The starting design is a nanobody (VHH) that sits against helices and loops of bacterial 2-C-methyl-D-erythritol 2,4-cyclodiphosphate synthase, using its three CDR loops and some framework. Structures, and verdicts on whether a change helps, harms or maintains binding, are computed rather than measured.

Target: MSECRYRVGVGFDSHALVSGRVLILGGVKIEHSKGLLGHSDGDVVIHSLIDALLGASGLPDIGELYPSDDDAYKGISSLSLLKSAYDLVLKNGYEIVNADITIIANEPKISNFKGVMIDTISSKLRTERDNINIKGKTFEGIDGGCESIASISVVMLKSMEGER

Starting design: DVQLVESGGGLVQAGGSLGLSCAASGTIDVIIAMGWYRQAPGKQREMVATSEYDGGTNYADSAKGRFTISRDNAKNTVYLQMNSLKPEDTAVYYCNYLALSRRSGFQSYWGQGTQVTVSS

The predicted pose of the binder on its target:
């Protein structure tokens, strides 16, 4: 019998809320007065999930996603990045077991959008909805009044069984 | 390693058309996007058009309705059809591939550029 391997990864991202940007979290456009600063669409949820997936599969660090002098990342959808990252994970012989995602935001409330975020993410990862969990927290004042949103993602991968 | 070869630049009169192509050679694990950028003398490089591998296209406002990006994924080649050219389109045009590599993570590859000159 083949031995199944499991791997864990953790990802983190945070961005400031700024005027003049659309707010996108977990691939969902959210009506709000401010959006997140960033080179792509600023989706900290998707970015933290990508970070977790690559970490769990033992692929190179993605901490340099947005080099300061490389404008090729401008306008690229975070969902396209997620799709590509997971395709590489699959090519590396792993598939997702589950993901547990924590969104830390004082505003807006994310509870009304969790279901759509889960649908979007599970579709991109080609996995069951029940394998994706999203929970919301606030900064509880430790942010010093800075307006930002953070996300922490934890993923488990398992090795794929199959002949080649 | 990936090498990009641009072609199709040149001199054209205002109102004319040019087609640019950019072929990638070498091994690419996952392509995220392909795109065209341009830099006029004394200006910062700007996006002209991008094509996400599994997604849509994006155009600069100055290019909408006149330029069309397209791809041949089997040949790892991206194209830019430029119609109704104006003197302000004069620039060096660069292609870019955004890729994800198991050796290096997210990687951006740039071509050496091709000159487009639009005369009045």

Numbering is sequential along each chain, not by an antibody scheme. In CDR3, F106 lies among the target's hydrophobic I50, L54, I62, L65 and L81, while L98 meets target Y73 and I76. CDR1's V30 rests against target S84 and L88, and CDR2's E52 hydrogen-bonds to target S80 and the S77 backbone. Each candidate changes the parent, the best binder so far, and replaces it only by scoring above it.

Q: What does L98D/R103G/F106H do?

A: It scores far below the parent. The binder cannot be placed reliably, so its new contacts are unknown. Putting polar groups where binder L98 and F106 met hydrophobic surface is a plausible cause, though no change is isolated.

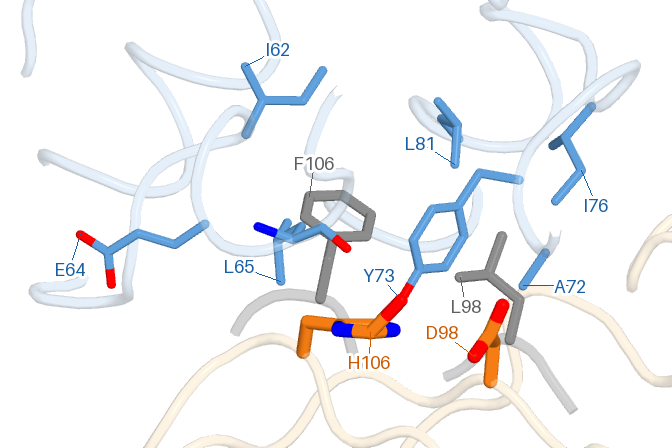
F106H and L98D near target I62, L65, Y73 and I76, with old side chains gray, new ones orange and target residues blue. In every panel, a dashed line is a polar contact in that particular model; the discussion ignores those that don't recur across predictions.

Q: How does F106M/Q107V fare?

A: It scores above the parent and is carried forward. Methionine keeps target I62 but trades phenylalanine's other partners for Y66 and Y73. Its flexible, sulfur-bearing chain may suit those rings. Binder position 107 only grazes target Y73 before and after, though it could still contribute.

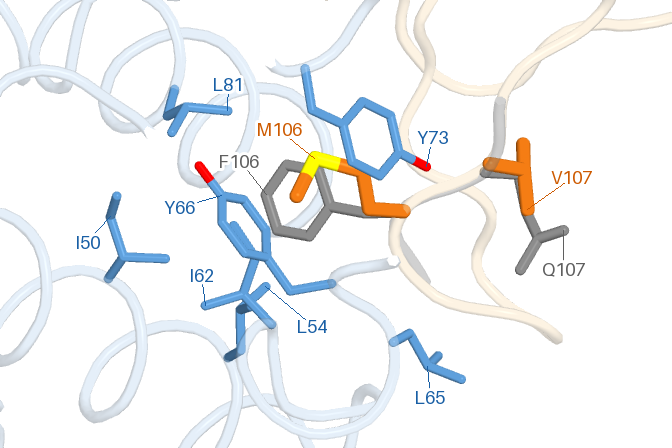
F106M and Q107V with target I62, L65, Y66 and Y73.

Q: What about I31N/Y53V/V107I?

A: This candidate scores above the parent and replaces it. Binder V53 rests against target S80 and K83, where tyrosine had no lasting contact, and neighboring D54 gains target L79. The smaller side chain may let CDR2 settle closer. Binder N31 still only brushes target S84 and I107 has no stable partner, but credit cannot be divided.

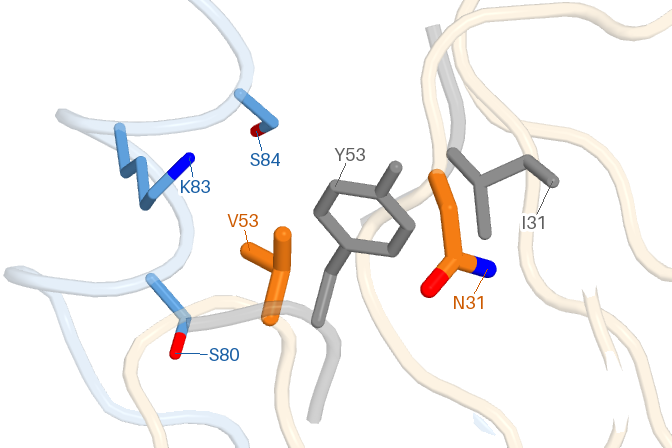
Y53V and I31N with target S80, K83 and S84.

Q: What comes of L98I/R103T?

A: It scores below the parent. Binder I98 adds target Y73 to A72 and I76, and T103 grazes target P60. However, binder I32 and L100 lose target Y66, and M106 loses its backbone hydrogen bond with target L65. Isoleucine's branch near the backbone may disturb its neighbors.

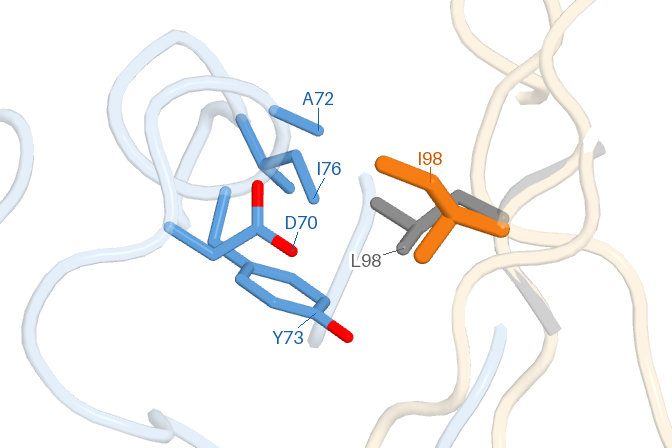
L98I with target A72, Y73 and I76.

Q: And E52Q/I107V?

A: The pair falls below the parent. Binder Q52 keeps glutamate's hydrogen bonds and adds one to the target's G75 backbone, while V107 skims target Y73. Binder D54 loses target L79, and I32 loses target Y66. Those losses or the missing charge may matter.

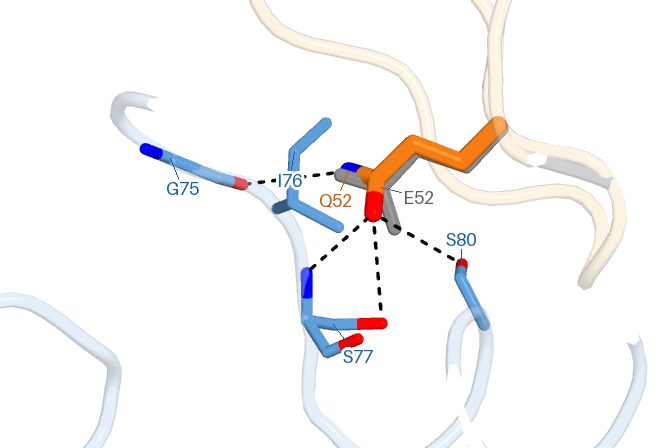
E52Q with target G75, S77 and S80.

Q: How does E52Q/L98I compare?

A: It scores below the parent. Both positions keep their partners and gain target G75 and Y73 respectively, yet binder I32 and L100 again leave target Y66. Local gains apparently do not repay the losses elsewhere.

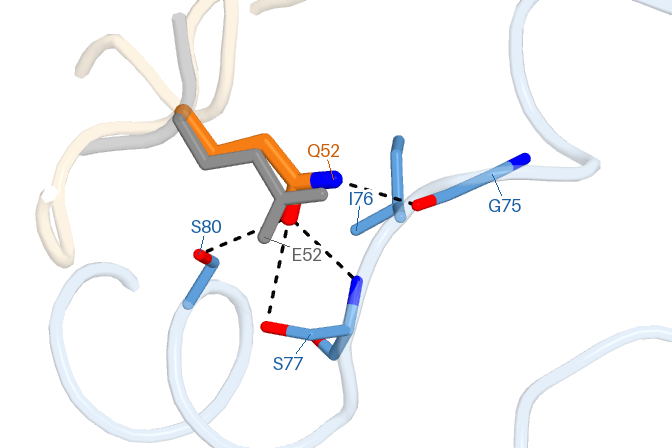
E52Q beside target G75, I76, S77 and S80.

Q: What happens with E52Q/S101D/I107A?

A: The result is below the parent. Binder Q52 loses target I76, and V53 loses target S80 and K83, suggesting a looser CDR2. Binder positions 101 and 107 stay marginal to the interface.

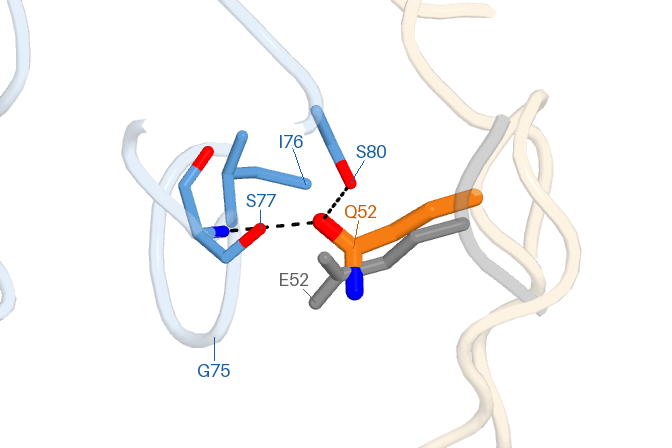
E52Q near target I76, S77 and S80.

Q: Where does G56T/L98I/S101D land?

A: About level with the parent, which stays. Binder I98 swaps target A72 and I76 for Y73, while T56 and D101 make only glancing contact. Binder D54 loses its salt bridge to target K124 but gains hydrogen bonds to S77 and S80, perhaps an even trade.

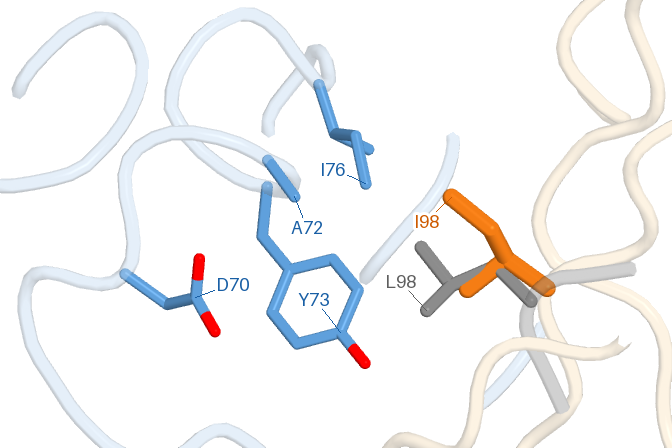
L98I beside target D70, A72, Y73 and I76.

Q: What does L98I/S104R do?

A: It scores below the parent. Binder R104, like serine, finds no lasting partner. I98 adds target Y73, but binder I32 and L100 lose target Y66 and M106 loses target P67, which may cost more.

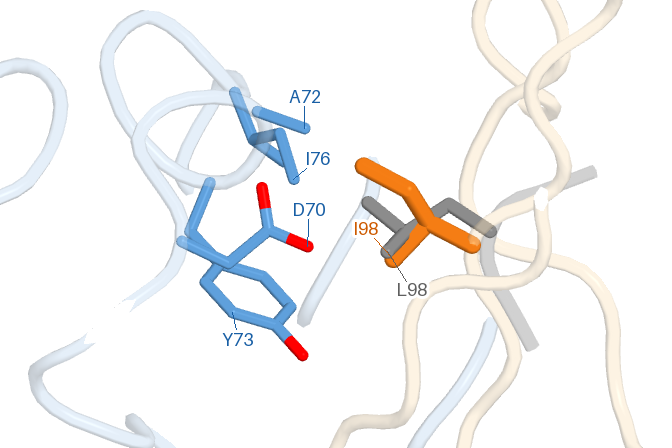
L98I near target A72, Y73 and I76.

Q: How about V30A/M106L?

A: This candidate comes in below the parent. Binder A30 keeps target S84 but no longer reaches D87 or L88. Binder L106 keeps target Y66 and Y73, loses P67 and D70, and exchanges the backbone hydrogen bond with L65 for one to Y73. Shorter reach at either position could be responsible.

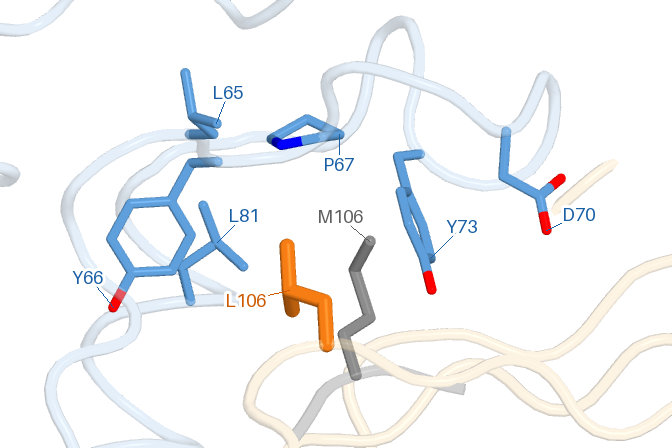
M106L with target L65, Y66, P67, D70 and Y73.

Q: What follows from E52Q/S104R/I107V?

A: It scores below the parent. The changed positions' contacts do not explain this: binder Q52 keeps glutamate's partners, and 104 and 107 remain unengaged. Elsewhere, binder I32 loses target Y66, and D54 loses target L79.

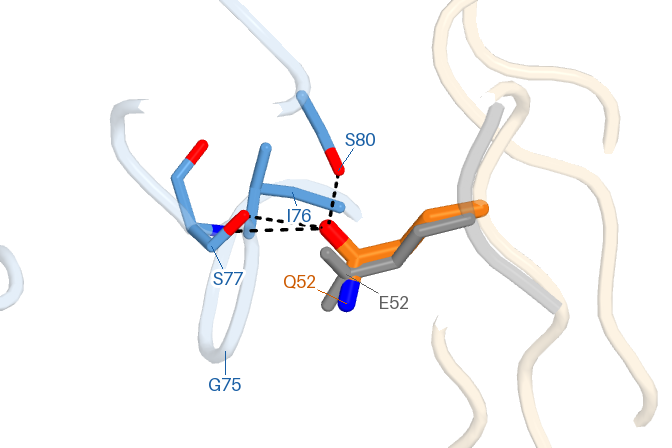
E52Q with target I76, S77 and S80.

Q: How does V30F/V53F/L100F fare?

A: It drops far below the parent. Binder F30 retains only target D87, F53 loses target S80 and K83, and F100 trades target L65 and Y66 for I62 and A85. The rings may be too bulky for sites that held aliphatic side chains, and tyrosine also failed to engage at 53.

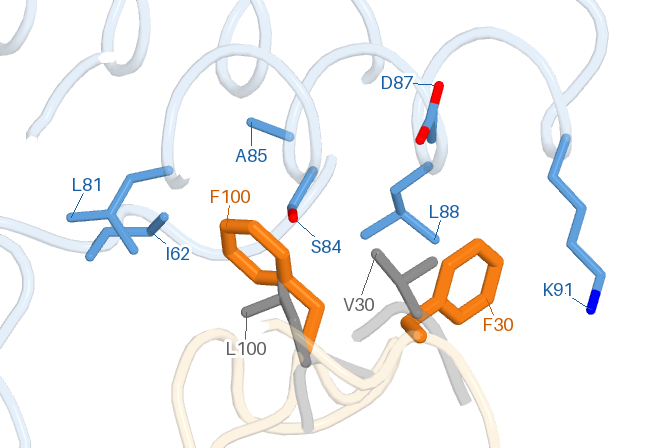
L100F and V30F with target I62, S84, D87 and L88.

Q: And V30A/L98I/M106L?

A: It scores far below the parent. Binder A30 again loses target D87 and L88, and L106 loses target P67, D70 and the L65 hydrogen bond. Although I98 gains target Y73, the drop exceeds that of V30A/M106L, suggesting that L98I is costly in this setting.

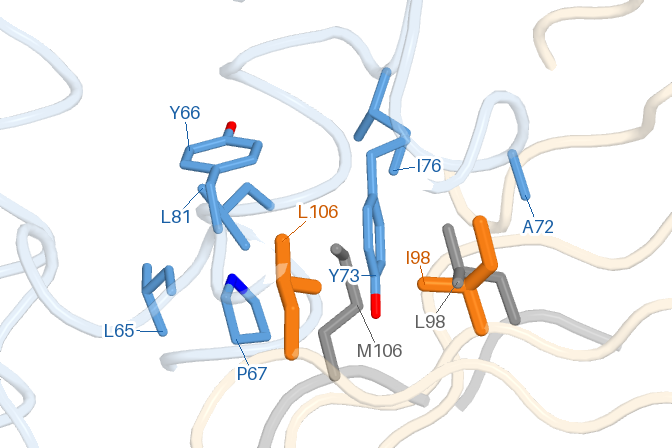
M106L and L98I with target L65, Y66, P67, Y73 and I76.

Q: What about V30T/E52M/G105L?

A: The candidate lands far below the parent, and its pose shifts. Binder T30 hydrogen-bonds to target S84, and L105 meets target G63 and L65. But nonpolar M52 gives up the hydrogen bonds to target S77 and S80, a likely cost. Losing glycine's flexibility may also strain CDR3.

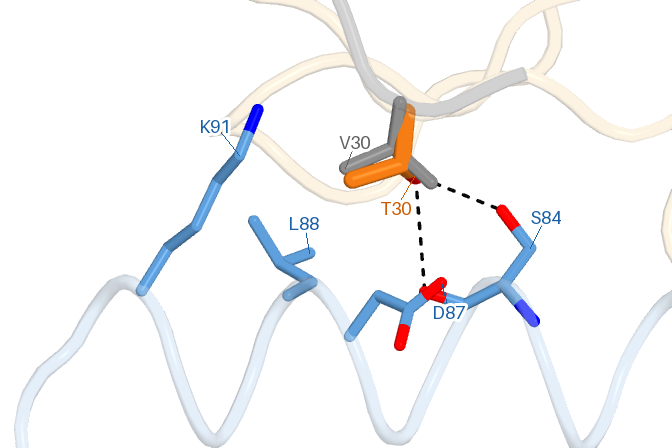
V30T with target S84, D87, L88 and K91.

Q: What does E52D/G105I do?

A: It scores far below the parent. Binder D52 keeps the charge and a hydrogen bond to target S80 but loses I76 and S77, suggesting that length matters. Binder I105 leans on target L65, which glycine only brushed, and may share the blame.

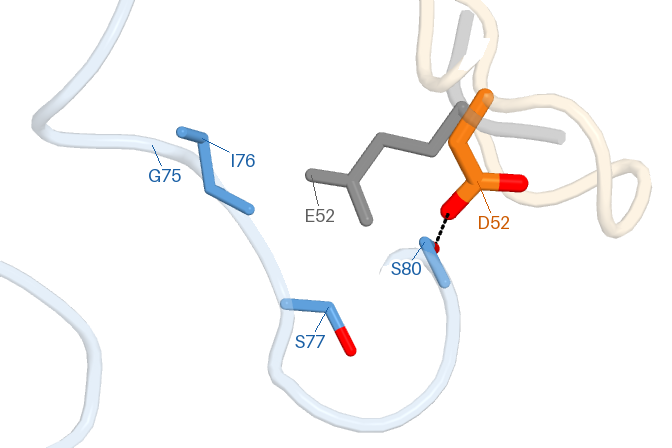
E52D with target I76, S77 and S80.

Q: How does L100F/G105S compare?

A: It falls below the parent. Binder F100 leaves target L65 and Y66 for I62, L81 and A85, while S105 grazes target I62. Binder L98 loses target A72 and R102 loses target L59, so CDR3 may be displaced.

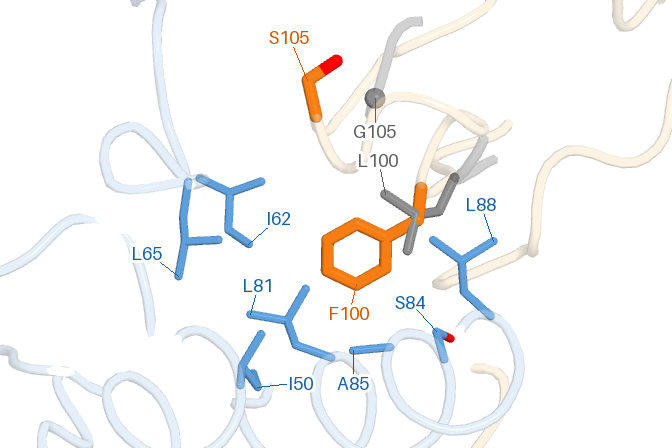
L100F and G105S with target I62, L65, L81 and A85.

Q: What happens with I32G/D54F?

A: It scores far below the parent, with no dependable placement on the target. Glycine removes the side chain that met target Y66 and I76, and phenylalanine cannot form aspartate's salt bridge with target K124. Either loss could be decisive.

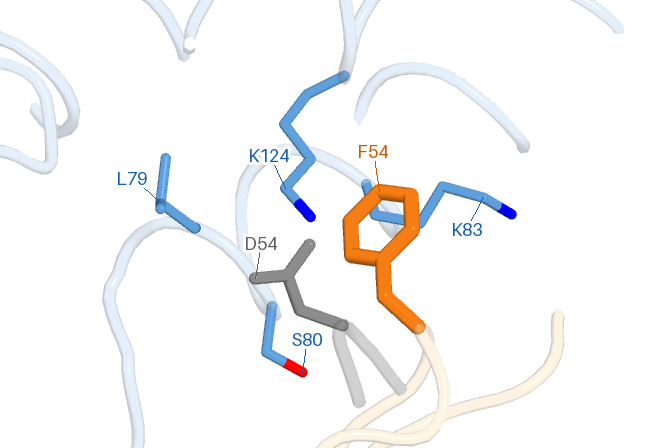
D54F with target L79, S80, K83 and K124.

Q: Which design is best overall?

A: The third candidate, which carries I31N/Y53V/F106M/Q107I relative to the start and scores far above it. Confidence in its predicted interface is moderate.

Final design: DVQLVESGGGLVQAGGSLGLSCAASGTIDVNIAMGWYRQAPGKQREMVATSEVDGGTNYADSAKGRFTISRDNAKNTVYLQMNSLKPEDTAVYYCNYLALSRRSGMISYWGQGTQVTVSS

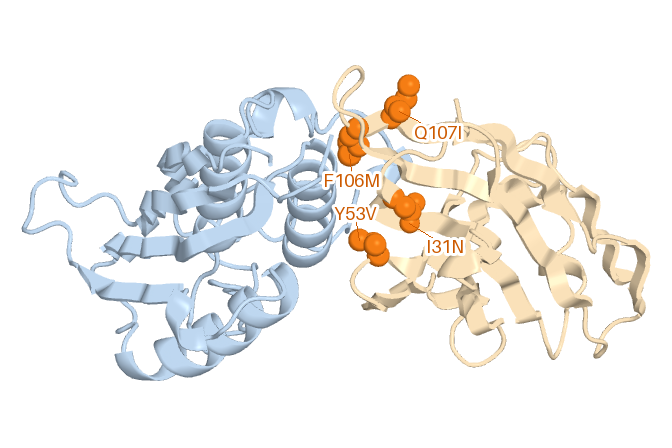
The final complex, with the target pale blue, the binder pale orange and side chains that differ from the start as orange spheres.

Q: What does this target want from a binder?

A: The predictions favor a polar CDR2 anchor beside aliphatic packing, though grouped changes make each preference an inference. In CDR2, they favor glutamate at 52 to hydrogen-bond with target S77 and S80, compact valine at 53 against target S80 and K83, and aspartate at 54 opposite target K124.

Binder I32, L100 and flexible M106 gather around target Y66, and the I32 contact disappears in every lower-scoring candidate that can be placed. Binder V30 covers target S84, D87 and L88, and L98 meets target A72 and I76.

The predictions argue against aromatic rings at binder positions 30, 53, 54 and 100, shortening 30 or 32, replacing E52 or G105, and putting polar residues at 98 or 106. Even the conservative L98I never appears in an improved candidate: its new contact with target Y73 comes with losses elsewhere.